Student: A phenylalanine on the target, a DUF1493 family protein from Gammaproteobacteria, sits where a loop of this 81-residue minibinder runs into its second helix. What surrounds it?

The target sequence is: MKPMLPTDDDTNIFFDKVVFLLQDNFGYSEVMASNLVHEYYEFFRDAESCDSINVPVQDDDFFFHESARGMALRIYYYLVLKADPDPHAFMKWRASLWRSKN

The starting binder is: MLTFREEKLQEVKNVKAALLKLKDNMNPLVYKEAMIELDLIEEDLLSVPANPPEEVQDSLKERIKIYTMVAYVEKKRKEKQ

A model of the two together, with the target as the first chain:
């Protein structure tokens, strides 16, 4: 059985939304945001790169479970902030951004 | 009668148990991050009143629903193997 994957068109639409959100949320130019997306994609699909920072490879099945907003925050965290790559640290950071005011 | 906190803590425990049964059939990063977020939701449930304002209840319900749906989708994938 194959994992559920987006088609190439759906994948392009997903990452086009990510490029937009990097521009909208963080003020990057389209070229810079596109470069961040490509750098992230190439790094996190490479097994040796992921092993070097002790995180699992991110395949198409992973992308199926991720929103464009979540991916934009993830790219910013890992490539721009270069913060602790541990998934627990990332999830705590992302959760702090999404919590509503009481 | 259960409070909101008691009900939602039980729902979180149920989702975690469901995901644990599906772990070997899930992308490992999806599983790990789901468990981390469910732990964070438990922390938040323990930090609010037992019956918090409706806005707080709605926010927590939506966060839990995400992972209820992840468990449902992954269970259906496993059943089709």
């Amino acid at each position: 059985m194959k994992p559920m994957l987006p088609t190439d068109d759906d994948t392009n639409i997903f990452f086009d939304k990510v490029v937009f959100l990097l521009q909208d949320n963080f003020g990057y130019s389209e070229v810079m945001a596109s470069n961040l997306v490509h750098e992230y994609y190439e790094f996190f699909r490479d097994a040796e790169s992921c092993d070097s920072i002790n995180v699992p490879v991110q395949d198409d099945d992973f992308f199926f479970h991720e929103s464009a907003r979540g991916m934009a925050l993830r790219i910013y965290y890992y490539l721009v902030l270069k913060a602790d790559p541990d998934p627990h640290a990332f999830m705590k950071w992302r959760a702090s951004l999404w919590r509503s005011k009481n | 009668m259960l409070t909101f906190r008691e009900e939602k803590l039980q729902e979180v425990k149920n989702v975690k148990a469901a995901l644990l049964k599906l772990k070997d059939n899930m992308n490992p990063l999806v599983y790990k991050e789901a468990m981390i977020e469910l732990d964070l939701i438990e922390e938040d449930l323990l930090s609010v009143p037992a019956n918090p304002p409706e806005e707080v209840q709605d926010s927590l319900k939506e966060r839990i629903k995400i992972y209820t749906m992840v468990a449902y989708v992954e269970k259906k994938r496993k059943e089709k193997q």

Tutor: That is target Phe62, touched by binder Asn27, Leu29 and Val30. All structures and outcomes here are computed rather than measured, so treat each effect on binding as a plausible guess.

Student: How does the binder mutation p.Glu33Trp look for binding?

Tutor: Poor; predicted binding deteriorates sharply. Glu33, in helix 2, forms a salt bridge with target Arg74 and rests against Met91. With tryptophan, the binder cannot be placed reliably, perhaps because the charge pairing is gone.

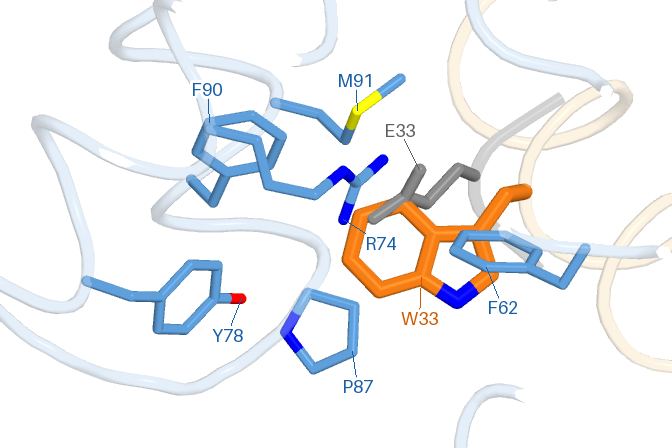
Binder p.Glu33Trp, with the old side chain gray, the new one orange, and target residues including Arg74 and Met91 blue. The close-ups each come from a single predicted structure, whose polar contacts are dashed; the description keeps to bonds found in a majority of the models.

Student: Characterise the effect of p.Asp44Gln.

Tutor: Neutral: modelled binding is essentially unaltered. This helix 2 residue trades a salt bridge with target Arg99 for simple packing against it, so its charge seems dispensable. Asp44 stays.

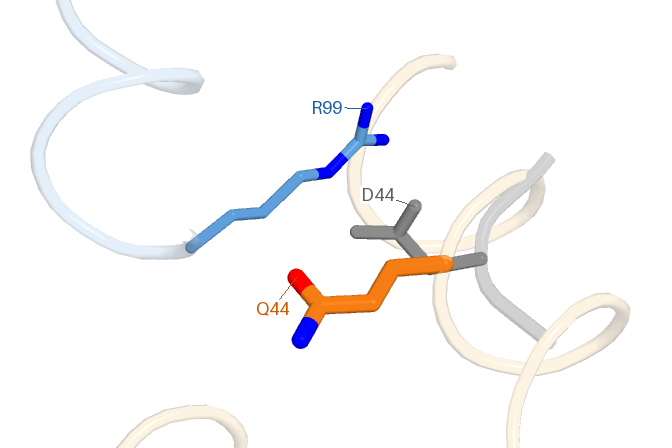
Binder p.Asp44Gln beside target Arg99.

Student: What are p.Glu33Ile and p.Lys80Leu together likely to do?

Tutor: Likely diminish binding greatly. Isoleucine cannot pair with target Arg74, while Lys80, in helix 3, has no stable contact to lose. No dependable bound arrangement emerges. Losing Glu33 is again my suspect, although this step doesn't separate the mutations.

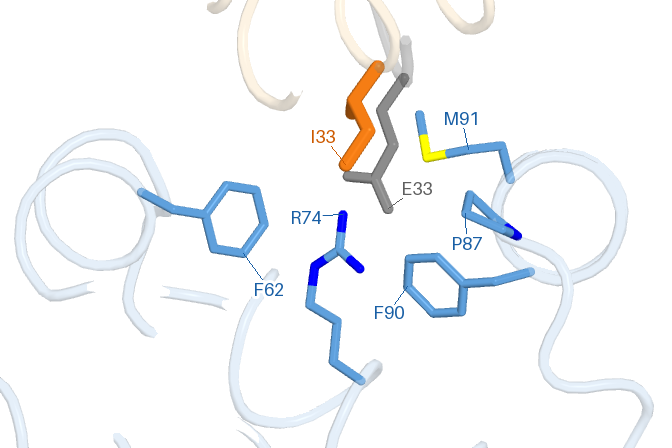
Binder p.Glu33Ile near target Phe62, Arg74 and Met91.

Student: How does p.Ile36Tyr look?

Tutor: Poor, with a large predicted loss. Ile36, in helix 2, nestles against target Pro87, His88 and Met91. With tyrosine the docking becomes uncertain, possibly because the long, polar-tipped ring fits that patch badly.

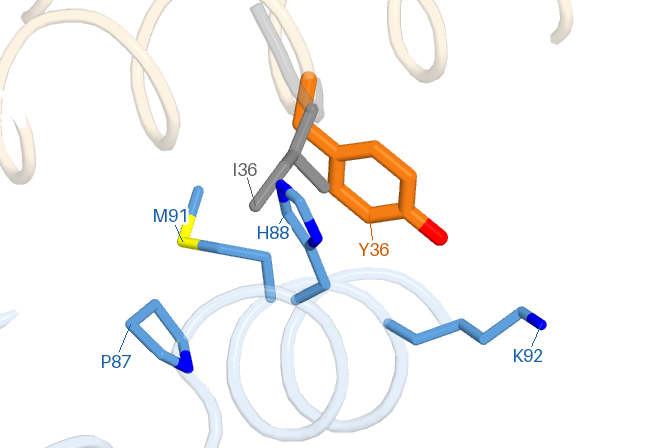
Binder p.Ile36Tyr with target Pro87, His88, Met91 and Lys92.

Student: How would you characterise p.Arg77Gly?

Tutor: Neutral: expected binding barely moves. Glycine removes the salt bridge from helix 3 to target Asp61 and offers no replacement. Surface ion pairs often add little because water competes for the charges, which may apply here. The starting binder remains the best design so far.

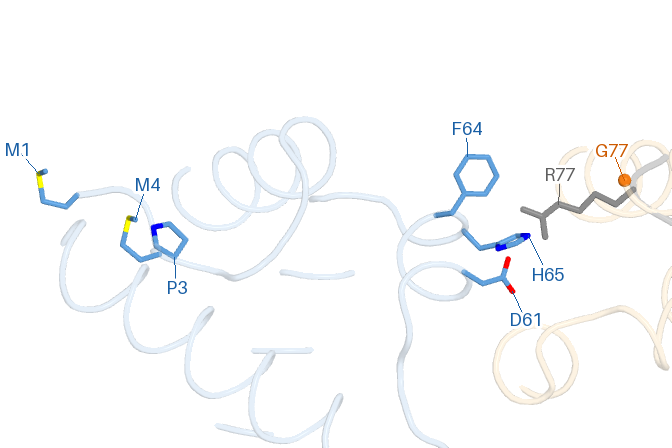
Binder p.Arg77Gly near target Asp61, Phe64 and His65.

Student: What's p.Asn27Tyr likely to do to binding?

Tutor: Likely diminish it severely. Asn27, in the loop, hydrogen-bonds to target Asp59 and leans on Phe62. The tyrosine variant has no trustworthy placement; its side chain may be too large for this corner.

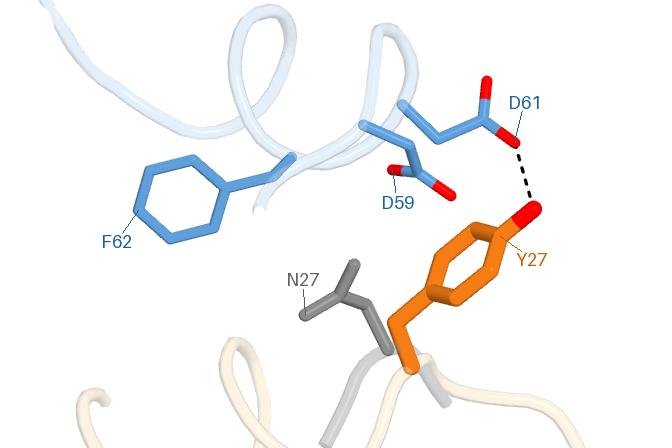
Binder p.Asn27Tyr with target Asp59, Asp61 and Phe62.

Student: And how does p.Asn27His look?

Tutor: Promising: predicted binding improves greatly. Histidine keeps the contact with target Phe62 and hydrogen-bonds to the Val57 backbone instead of Asp59. Elsewhere, binder Leu40 settles against target Met91. A compact polar ring may fit where tyrosine's cannot. This becomes the best design so far.

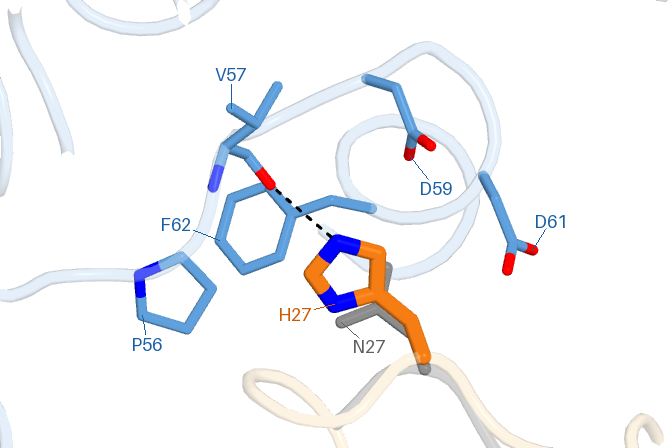
Binder p.Asn27His with target Val57, Asp59 and Phe62.

Student: Characterise p.Lys21Glu on that background.

Tutor: Neutral: computed binding is about the same. Neither side chain at this helix 1 position holds a contact with the target, which probably explains why reversing the charge matters so little. Lys21 stays.

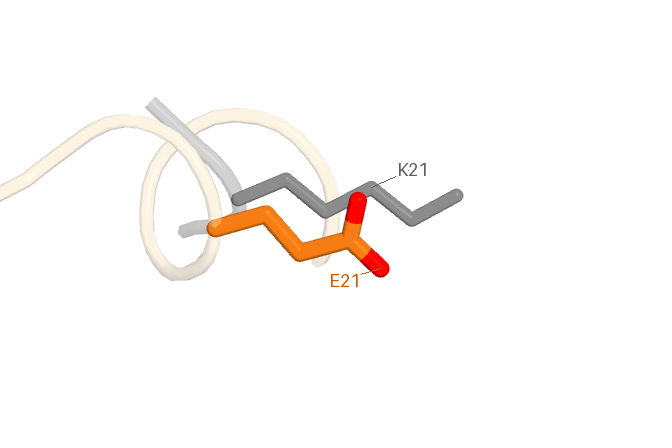
Binder p.Lys21Glu, with no target residue close enough to draw.

Student: What's p.Val70Ile likely to do?

Tutor: Likely enhance binding. Both residues lie against target His65 from helix 3, so the partner is unchanged, but isoleucine's extra carbon may fill the space more snugly. The mutation is carried forward.

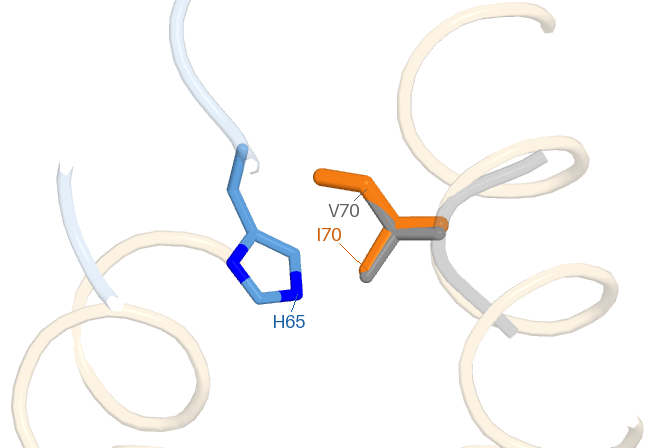
Binder p.Val70Ile beside target His65.

Student: How does p.Glu55Ser look?

Tutor: Unremarkable, with predicted binding unchanged. Glu55, in helix 3, only grazes target Asn102, and serine makes no lasting contact. There seems little to lose, and the mutation isn't kept.

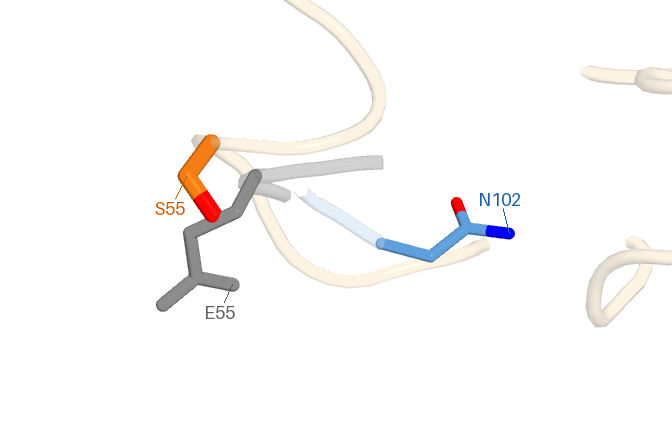
Binder p.Glu55Ser near target Asn102.

Student: Characterise p.Ile66Lys combined with p.Glu74Asp.

Tutor: Favourable: modelled binding improves. Both sit in helix 3. Binder Ile66 has no regular partner, whereas lysine forms a salt bridge with target Glu66, despite approaching the target's positive Arg94. Binder Asp74 keeps glutamate's hydrogen bond to target His65 and adds packing there.

Elsewhere, binder Glu37 pairs with target Arg94, and target Trp98 gains binder Asp44 and Val56 as neighbours while losing binder Glu62. Better charge matching could explain the gain, but neither mutation can be credited alone. Both join the best design so far.

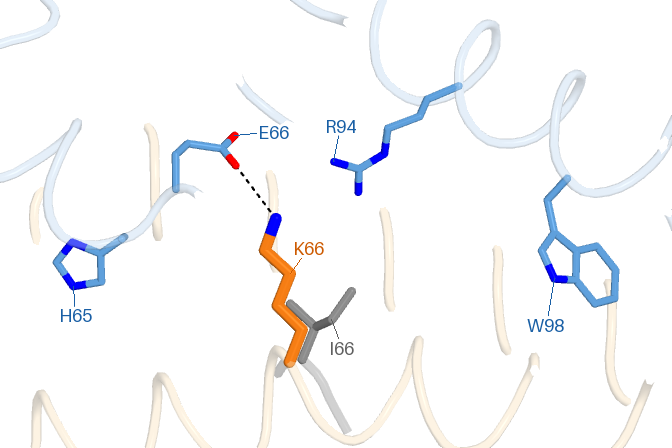
Binder p.Ile66Lys with target His65, Glu66, Arg94 and Trp98.

Student: What are p.Leu29Val and p.Ile36Met likely to do together?

Tutor: Likely diminish binding a great deal. In helix 2, Leu29 touches target Pro56, Gln58, Phe62 and Pro87, while the shorter valine reaches only Pro56 and Phe62. Met36 retains isoleucine's contacts with target His88 and Met91.

Binder His27 also switches its hydrogen bond from target Val57 to Asp59, and binder Lys32 and Leu40 lose target Pro87 and Ala95, respectively. Looser packing around valine is plausible, but methionine's flexibility could cost something too. Neither is kept.

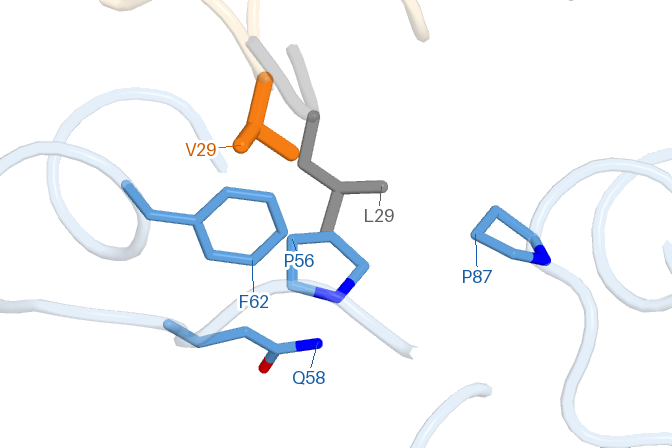
Binder p.Leu29Val with target Pro56, Gln58, Phe62 and Pro87.

Student: How does p.His27Asn with p.Lys66Ile look?

Tutor: Poor; expected binding deteriorates. Asn27 keeps histidine's contacts with target Val57 and Phe62 and adds hydrogen bonds to Asp59 and Asp61. Ile66, however, gives up the salt bridge to target Glu66 and merely brushes Trp98.

Binder Glu43 also loses its bridge to target Arg99, while binder Arg63 and Asp74 come near like charges on the target, Arg99 and Asp61. Poorer electrostatics may outweigh the added hydrogen bonds. The pair is dropped.

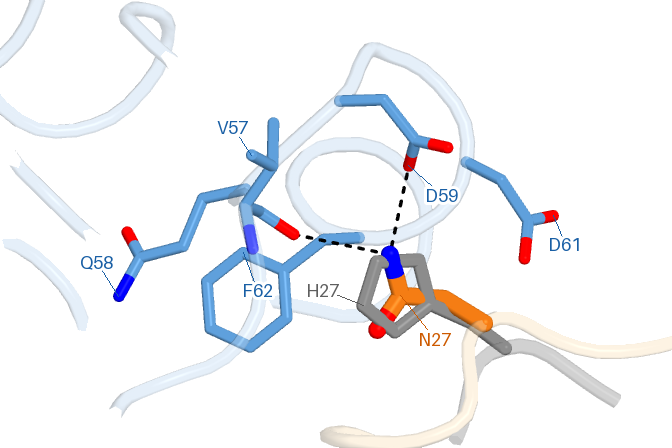
Binder p.His27Asn with target Val57, Asp59, Asp61 and Phe62.

Student: Characterise p.His27Asn paired with p.Leu60His instead.

Tutor: Neutral: predicted binding is about level. Asn27 makes the same contacts as in the previous step, and His60, in helix 3, lies against target Trp98 as leucine does. Neither is adopted.

This suggests that removing Lys66 drives the previous loss, although His60 might be compensating here. Since asparagine also reaches the target's Val57 backbone in this setting, histidine's advantage may depend on the rest of the binder.

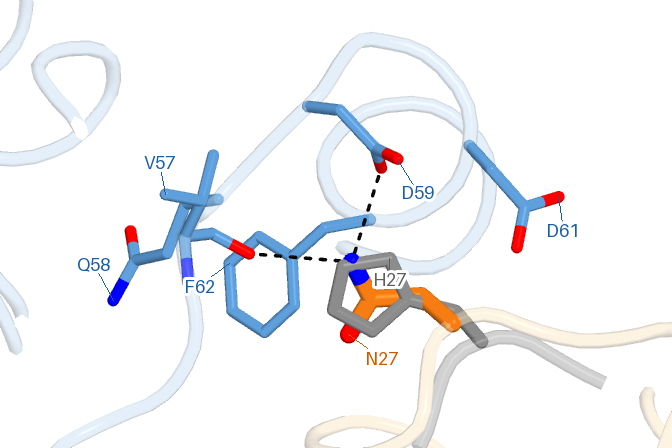
Binder p.His27Asn near target Val57, Gln58, Asp59, Asp61 and Phe62.

Student: What's p.Arg63Trp likely to do?

Tutor: Likely diminish binding. Arg63, in helix 3, rests on target Trp98, and tryptophan touches both Trp98 and Ala95. New contacts appear elsewhere, including a hydrogen bond from binder Ser59 to target Asn102. But binder Leu40 loses target Ala95, and binder Asp44 and Val56 lose Trp98. The bulky ring may displace useful neighbours, and Arg63 stays.

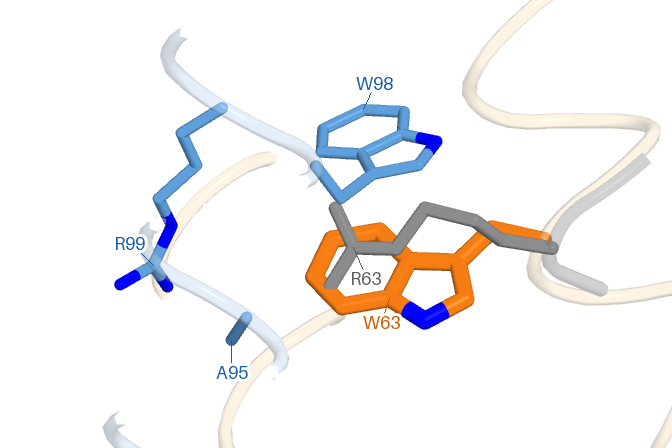
Binder p.Arg63Trp with target Ala95, Trp98 and Arg99.

Student: How does p.Ile70Val look?

Tutor: Poor; computed binding weakens. Valine still touches target His65, so the contacts alone don't explain it. The reversal does agree with the earlier step at this position, supporting the idea that isoleucine fits more closely. Ile70 stays.

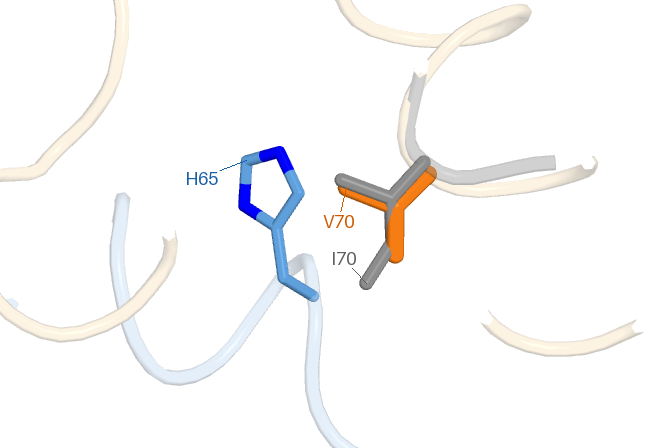
Binder p.Ile70Val beside target His65.

Student: Which design is best overall?

Tutor: The one carrying p.Asn27His, p.Ile66Lys, p.Val70Ile and p.Glu74Asp. It is predicted to bind far better than the start, with a confidently modelled interface.

Its sequence is: MLTFREEKLQEVKNVKAALLKLKDNMHPLVYKEAMIELDLIEEDLLSVPANPPEEVQDSLKERIKKYTMIAYVDKKRKEKQ

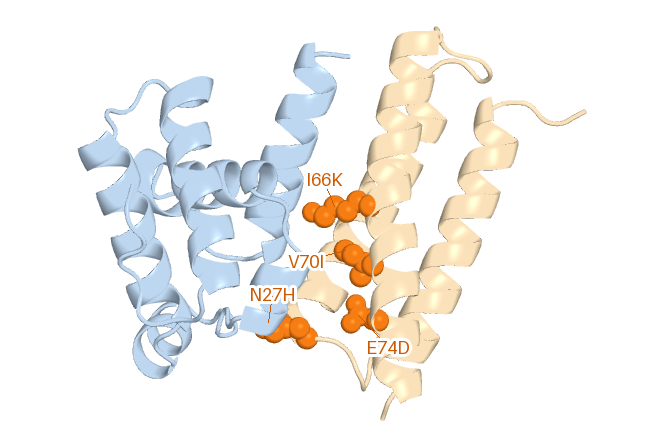
The whole final complex, with the target pale blue, the binder pale orange, and side chains that differ from the start as orange spheres.

Student: So what does this target want from a binder?

Tutor: Around target Phe62, the predictions favour a compact polar residue at binder position 27, histidine or in some settings asparagine, beside Leu29. Along helix 2, they favour acidic Glu33 facing target Arg74, and aliphatic Ile36 against target His88 and Met91.

On helix 3, they favour Ile70 against target His65, plus the combination of Lys66 and Asp74, which supply a salt bridge to target Glu66 and a hydrogen bond to His65. Target Trp98 is covered by binder Asp44, Val56, Ser59, Leu60 and Arg63. The charges at binder positions 21, 44, 55 and 77 appear negotiable.

The predictions argue against large aromatic rings at binder positions 27, 33, 36 and 63, against losing the acid at 33, against shortening Ile70, and against combining valine at 29 with methionine at 36.